Interviewer: The surface in question is a largely helical patch of hydroxyacylglutathione hydrolase from Sphingosinicella microcystinivorans, covered by a nanobody.

The target is: MLGGLPDATRVYPGHDYLKRNLGFTLSVEPGNAAALALVERMEGEPYFTTLGEERAINSFLRLGSPGIRGNLPELAEGAGELAVFLALRKRRDRW

The starting nanobody is: QVQLQESGGGLVQPGGSLRLSCAASGTIFSLLYMGWYRQAPGKERELVASITVNGKIKYAESVEGRFTISRDNVKNTLYLQMNSLKPEDTAMYYCRDQFRDSWGQGTQVTVSS

Folding the sequences together gives this model.
Amino acid sequence: MLGGLPDATRVYPGHDYLKRNLGFTLSVEPGNAAALALVERMEGEPYFTTLGEERAINSFLRLGSPGIRGNLPELAEGAGELAVFLALRKRRDRW
Amino acid sequence: QVQLQESGGGLVQPGGSLRLSCAASGTIFSLLYMGWYRQAPGKERELVASITVNGKIKYAESVEGRFTISRDNVKNTLYLQMNSLKPEDTAMYYCRDQFRDSWGQGTQVTVSS
Repeated sequence: MLGGLPDATRVYPGHDYLKRNLGFTLSVEPGNAAALALVERMEGEPYFTTLGEERAINSFLRLGSPGIRGNLPELAEGAGELAVFLALRKRRDRW
Repeated sequence: QVQLQESGGGLVQPGGSLRLSCAASGTIFSLLYMGWYRQAPGKERELVASITVNGKIKYAESVEGRFTISRDNVKNTLYLQMNSLKPEDTAMYYCRDQFRDSWGQGTQVTVSS
């Protein structure tokens, strides 16, 4: 859905949900530099991200990431993006 | 899930010092974004100090220069060193996982002559 919009498109996920998403992303992709940098820049005011930022920090928009796939040992060899999505969803539901 | 347990509160005279501890379990501690909050009777809970994953620290203006937040990733413990305590610092102190919005049960600090 968001994949076809320009990177500068503003996304307003709400302050508390952004923090939770960043924490989850770091739990499955601890080396995500964009996520780490965004945590450092966050202020207490209403915050928005750009679509480009969401593509960099939202694990559900990063299904092809080798870093994410490497941290999901539950995946079968050769698993497709649907399997990655389902593995992430299961982890997020328990996170 | 993360579990947080505070300790180190107590009764202290004005000008005294206390060190609060928050033991964390159930997650990779070095990846947490942590904070100390306090709530005095009849007041809203307020941020005292926070520390990011990369170690960037923020203090409330009222405590800057007197309080020091730190963490020990080996012991999975967050600390708050509180020096030059004032009666105005009397409150229940909580540690918080900022990512999950998870809170400890709190530890009471009472500054009284």

How do they meet?

Designer: The binder's CDR2 loop lies against the target helix carrying Leu36, Val39 and Glu40. CDR3 meets a second helix, around Lys19 to Leu26, and Trp95, while CDR1 touches Pro30 and Val39. Numbering is sequential along each chain, with no antibody scheme. Every structure and outcome here is computed, and none is confirmed by experiment.

Interviewer: The first step takes the binder's lysine 56 to histidine, lysine 58 to arginine and arginine 100 to valine. Improvement or regression?

Designer: A predicted regression. Originally Lys56 rests on the target's Glu40, Lys58 grazes Glu43, and Arg100 touches Arg20 and Trp95. The variant cannot be placed reliably, and no single swap can be blamed.

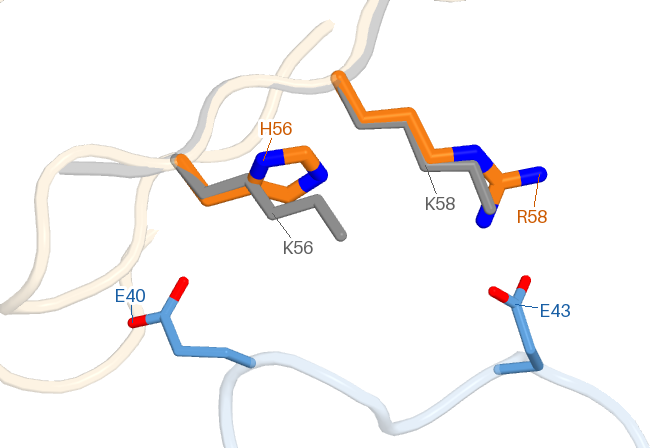
Lysine 56 to histidine and lysine 58 to arginine, overlaid on the earlier pose near Glu40 and Glu43, with old side chains gray, new ones orange and target residues blue. Each close-up shows one of several predicted models, with close polar atoms joined by dashes; only those that persist from model to model count as bonds in the text.

Interviewer: With threonine 52 to arginine, asparagine 54 to aspartate and phenylalanine 99 to leucine, is binding preserved, improved or reduced?

Designer: Reduced, in the prediction, with no dependable pose. Thr52 and Asn54 normally hydrogen-bond to the target's Glu40, and Phe99 lies against Leu22, Gly23, Leu26 and Val39. Aspartate might repel Glu40, or leucine might underfill that patch, but the effects are entangled.

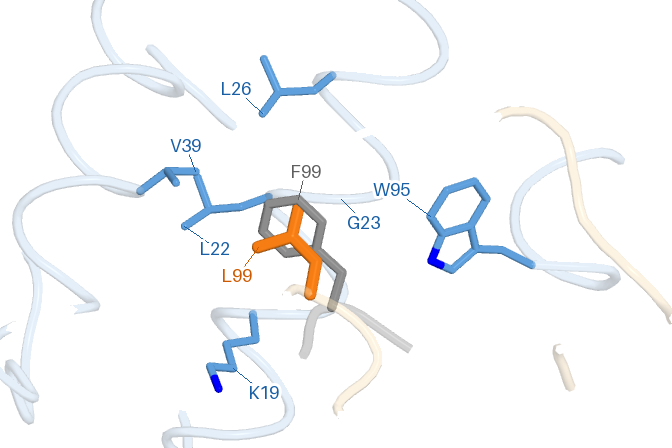
Phenylalanine 99 to leucine, near the target's Leu22, Gly23, Leu26 and Val39.

Interviewer: Does arginine 100 to glycine, in CDR3, help or hurt?

Designer: It is predicted to hurt. Arg100 makes a backbone hydrogen bond to the target's Arg20 and leans on Trp95. Glycine has no side chain to offer that ring, which may be why the pose becomes uncertain.

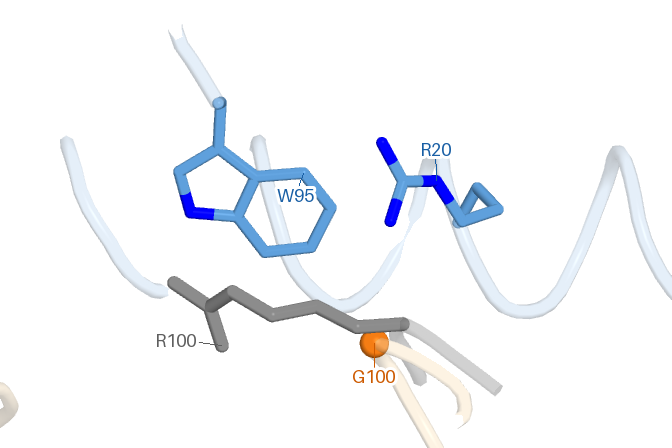
Arginine 100 to glycine, beside the target's Arg20 and Trp95.

Interviewer: Could lysine 56 to arginine, in CDR2, boost binding?

Designer: Yes, a boost is predicted, and this becomes the current lead. Arginine keeps lysine's contact with the target's Glu40 and adds a salt bridge to it. Its broad, charged tip probably reaches the carboxylate more easily.

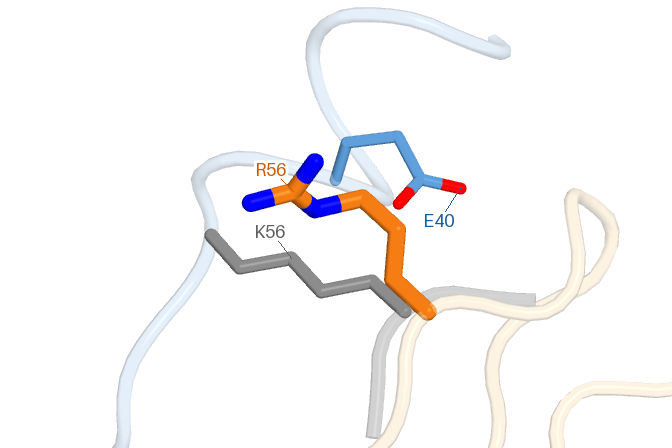
Lysine 56 to arginine, beside the target's Glu40.

Interviewer: Is binding gained or reduced with arginine 100 to proline?

Designer: Sharply reduced, by the computation, and no convincing pose emerges. Proline stiffens the backbone and lacks an amide hydrogen, so it may suit neither the bond to the target's Arg20 nor the reach to Trp95.

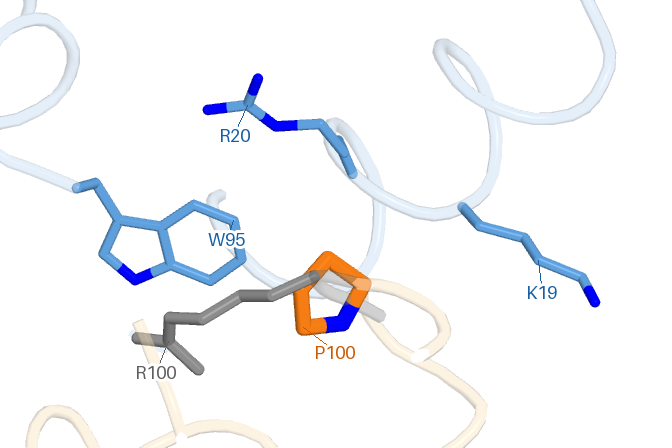
Arginine 100 to proline, near the target's Lys19, Arg20 and Trp95.

Interviewer: Is arginine 100 to glutamate a move forward or back?

Designer: A long way back, as modelled. A negative charge might seem suited to the target's nearby Lys19 and Arg20, yet the binder finds no settled position, leaving no new contacts to interpret.

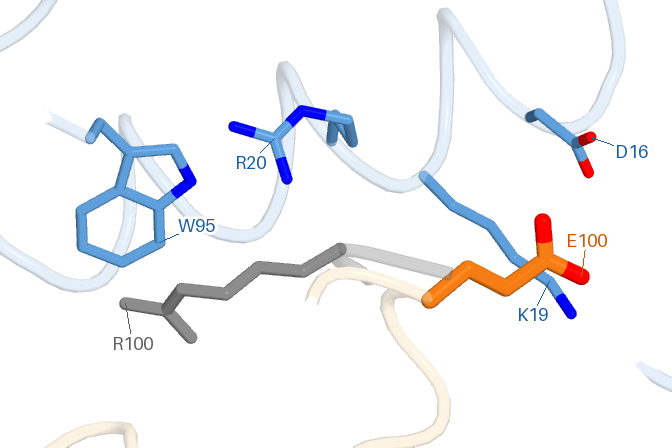
Arginine 100 to glutamate, near the target's Asp16, Lys19, Arg20 and Trp95.

Interviewer: How does binding fare with valine 53 to proline, asparagine 54 to leucine and glutamine 98 to asparagine?

Designer: Predicted binding improves, and all three join the current lead. Position 53 shifts from the target's Leu36 to Val39. Leu54 covers Leu36 and Glu40, though without asparagine's backbone hydrogen bond. Position 98 still only brushes Lys19, which Phe99 now also contacts. Better nonpolar coverage is a plausible reason, but the credit belongs to the set.

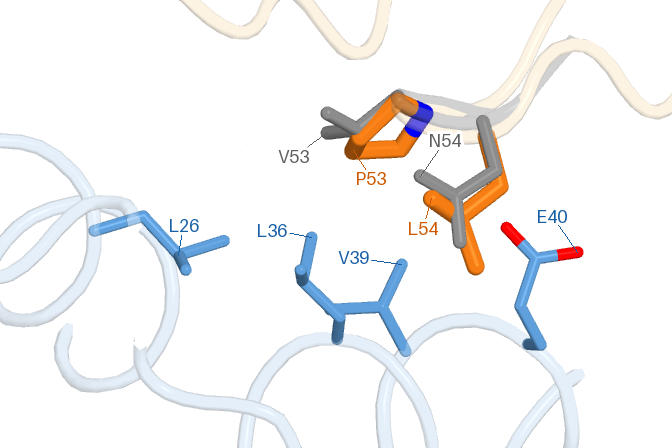
Valine 53 to proline and asparagine 54 to leucine, near the target's Leu36, Val39 and Glu40.

Interviewer: Do threonine 52 to methionine, proline 53 to alanine and phenylalanine 99 to tryptophan help or hurt?

Designer: They hurt badly in the prediction, and the pose is unresolved. Methionine lacks the hydroxyl that threonine can offer the target's Glu40, alanine brings less to Val39, and tryptophan may crowd the patch around Gly23. Any of these could contribute.

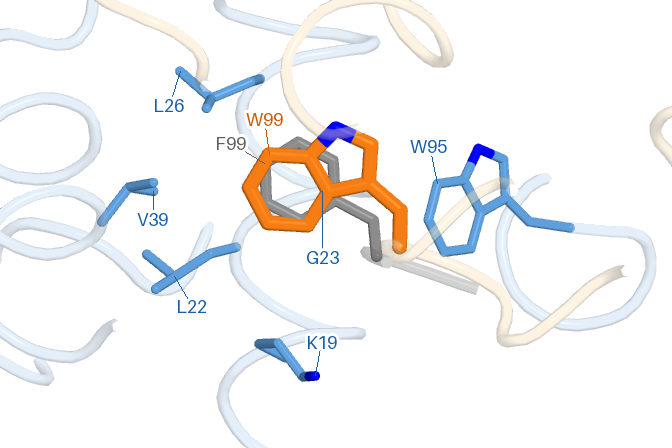
Phenylalanine 99 to tryptophan, near the target's Leu22, Gly23, Leu26 and Val39.

Interviewer: Could arginine 100 to leucine strengthen binding?

Designer: No, a large drop is expected. Leucine still touches the target's Trp95, but the backbone bond to Arg20 goes, as does a salt bridge that the binder's Arg56 makes with Glu43 in the current lead. Nonpolar contact with the ring seems insufficient.

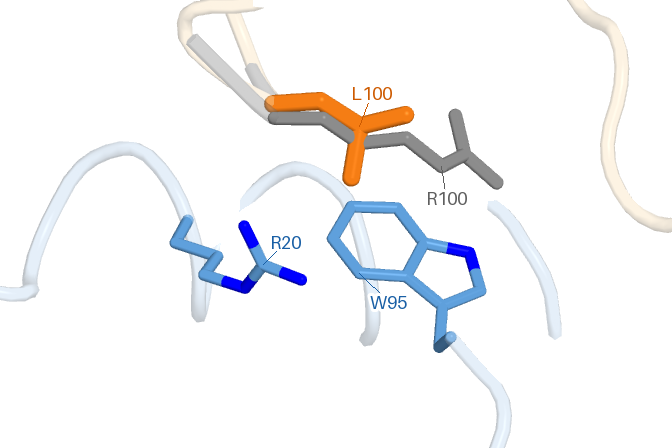
Arginine 100 to leucine, beside the target's Arg20 and Trp95.

Interviewer: Is phenylalanine 29 to glutamine, in CDR1, a gain or a loss?

Designer: A predicted loss. Glutamine sits closer against the target's Ser27, while the binder's Leu32 picks up Leu26 and Pro53 picks up Leu36. However, Arg56 loses its hydrogen bond to the Glu40 backbone, which may outweigh the extra packing.

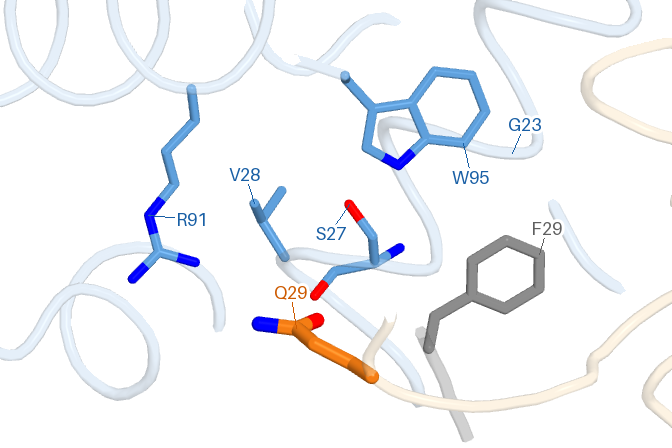
Phenylalanine 29 to glutamine, near the target's Ser27, Val28 and Trp95.

Interviewer: Is threonine 52 to arginine, by itself, an improvement or a regression?

Designer: A predicted improvement, and it enters the current lead. Threonine bonds only to the target's Glu40, whereas arginine hydrogen-bonds to the backbone of Val39, Glu40 and Met42. Carbonyls exposed where a helix ends are natural partners for arginine. The binder's Leu32 also gains Leu26, although Arg56 gives up its salt bridge to Glu40. The earlier trio containing this swap may have suffered from its companions or its different background.

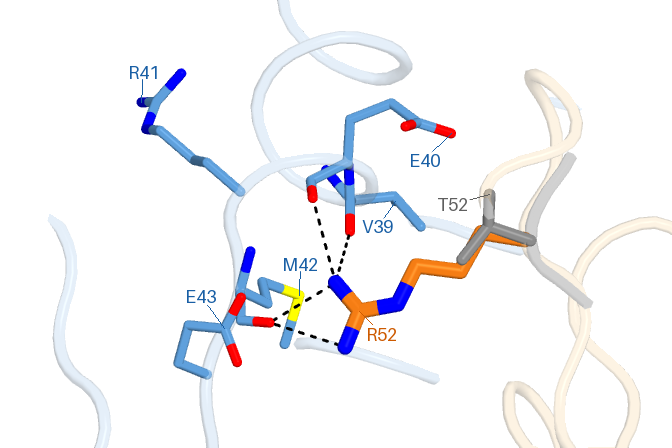
Threonine 52 to arginine, beside the target's Val39, Glu40 and Met42.

Interviewer: Does isoleucine 28 to proline, in CDR1, preserve, improve or reduce binding?

Designer: Modelled binding is roughly preserved, so the current lead stands. Isoleucine only skims the target's Ser27, Arg91 and Trp95, and proline makes no lasting contact, suggesting those touches matter little.

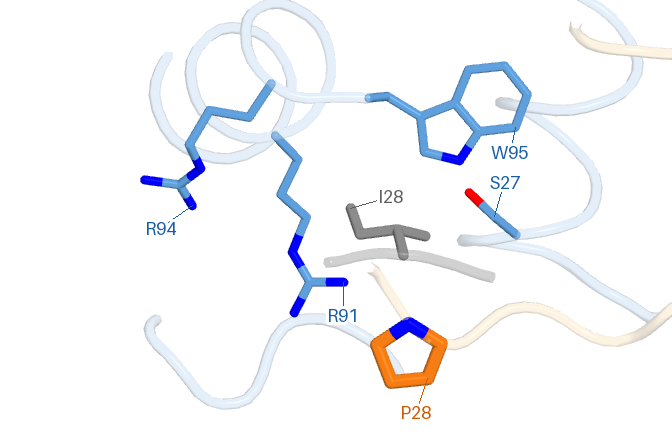
Isoleucine 28 to proline, near the target's Ser27, Arg91 and Trp95.

Interviewer: Does tyrosine 33 to isoleucine, also in CDR1, help or hurt?

Designer: The prediction says it hurts. Tyrosine spans the target's Lys19 and Val39, while the shorter isoleucine reaches only Val39. The binder's Leu31 gains Pro30 and Leu32 loses Leu26. The ring's reach to Lys19 appears useful.

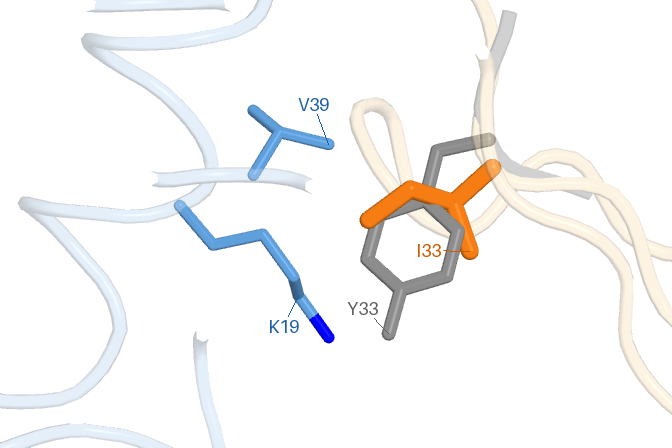
Tyrosine 33 to isoleucine, with the target's Lys19 and Val39.

Interviewer: Could arginine 100 to glutamate boost binding in the current lead, now that CDR2 has changed?

Designer: No, predicted binding falls steeply. This time glutamate keeps both the backbone bond to the target's Arg20 and the contact with Trp95, while the binder's Leu31 gains Pro30 and Leu32 loses Leu26. The contacts don't explain so large a drop. Perhaps arginine's positive charge against the tryptophan ring matters, since every replacement tried lacks it.

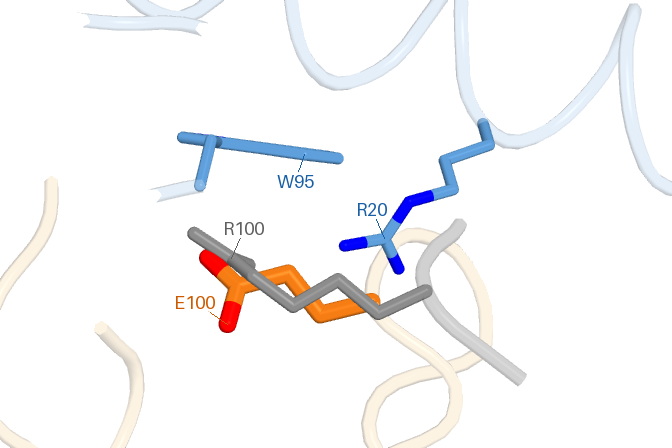
Arginine 100 to glutamate, beside the target's Arg20 and Trp95.

Interviewer: Is binding gained or reduced with isoleucine 28 to threonine, proline 53 to phenylalanine and leucine 54 to methionine?

Designer: Greatly reduced, as computed, with no trustworthy pose. In the current lead Ile28 is peripheral, but Pro53 fits against the target's Leu36 and Val39, and Leu54 against Leu36 and Glu40. A bulky ring could upset that fit, though no swap is isolated.

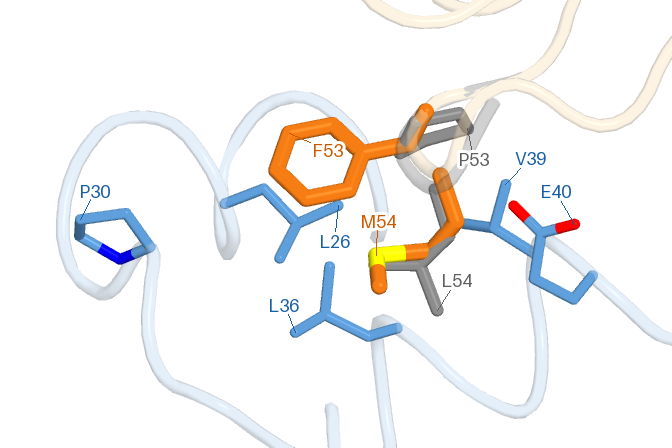
Proline 53 to phenylalanine and leucine 54 to methionine, near the target's Leu36, Val39 and Glu40.

Interviewer: Is methionine 34 to isoleucine, in CDR1, better or worse?

Designer: Better, in the prediction, and it joins the current lead. Neither residue steadily touches the target, so the effect is presumably indirect, perhaps through how the loop sits. The binder's Leu31 gains the target's Pro30 and Arg52 gains Val39, while Leu32 loses Leu26 and Tyr33 loses Val39. That exchange offers no clear explanation.

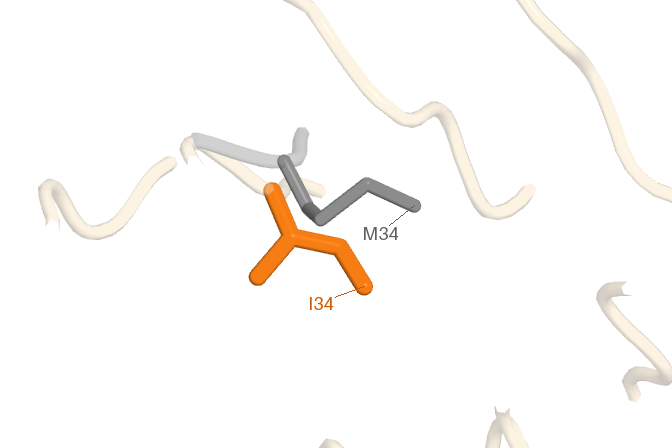
Methionine 34 to isoleucine, with no target residue close enough to draw.

Interviewer: With arginine 56 to glutamine, is binding preserved, improved or reduced?

Designer: It is expected to be reduced. Glutamine keeps the packing and its own backbone's bond to the target's Glu40, but loses arginine's bond to the Glu40 backbone and the salt bridge to Glu43. The binder's Lys58 takes up a bridge to Glu43, apparently without compensating.

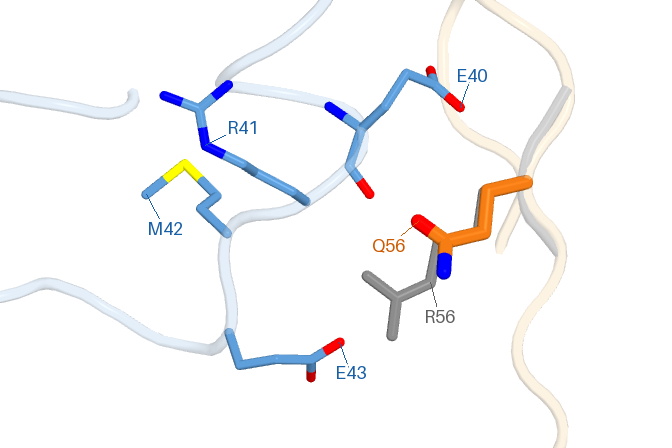
Arginine 56 to glutamine, near the target's Glu40 and Glu43.

Interviewer: Which design comes out best overall?

Designer: The one carrying Ile34, Arg52, Pro53, Leu54, Arg56 and Asn98. It is predicted to bind far better than the start, with moderate confidence in the interface.

Its sequence is: QVQLQESGGGLVQPGGSLRLSCAASGTIFSLLYIGWYRQAPGKERELVASIRPLGRIKYAESVEGRFTISRDNVKNTLYLQMNSLKPEDTAMYYCRDNFRDSWGQGTQVTVSS

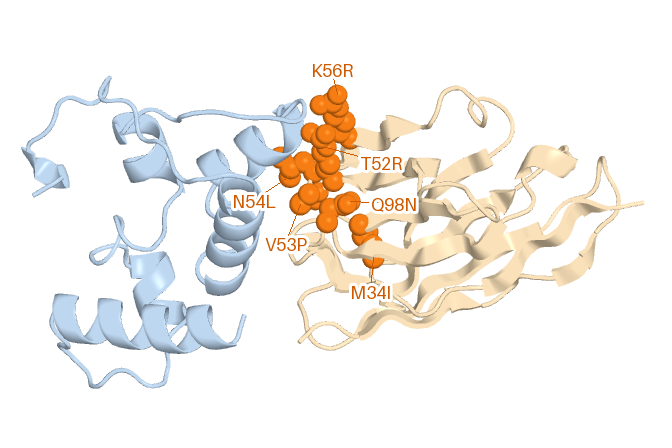
The final complex, with the target pale blue, the binder pale orange and side chains that differ from the start as orange spheres.

Interviewer: What does this target want from a binder?

Designer: The predictions favor arginine at binder positions 52 and 56, bonding to the target's backbone from Val39 to Met42 and pairing with Glu43. Between them, they favor compact nonpolar residues over Leu36 and Val39, with Pro53 and Leu54 supported as part of a set. Tyr33 supplies reach to Lys19, and Ile34 seems to help indirectly. In CDR3, Phe99 covers the patch around Leu22, Gly23 and Leu26, although its replacements appear only in combinations, and Arg100 sits against Arg20 and Trp95.

The predictions argue against shortening Tyr33, neutralizing position 56, putting glutamine at 29 and, above all, replacing Arg100, where no alternative tried holds up.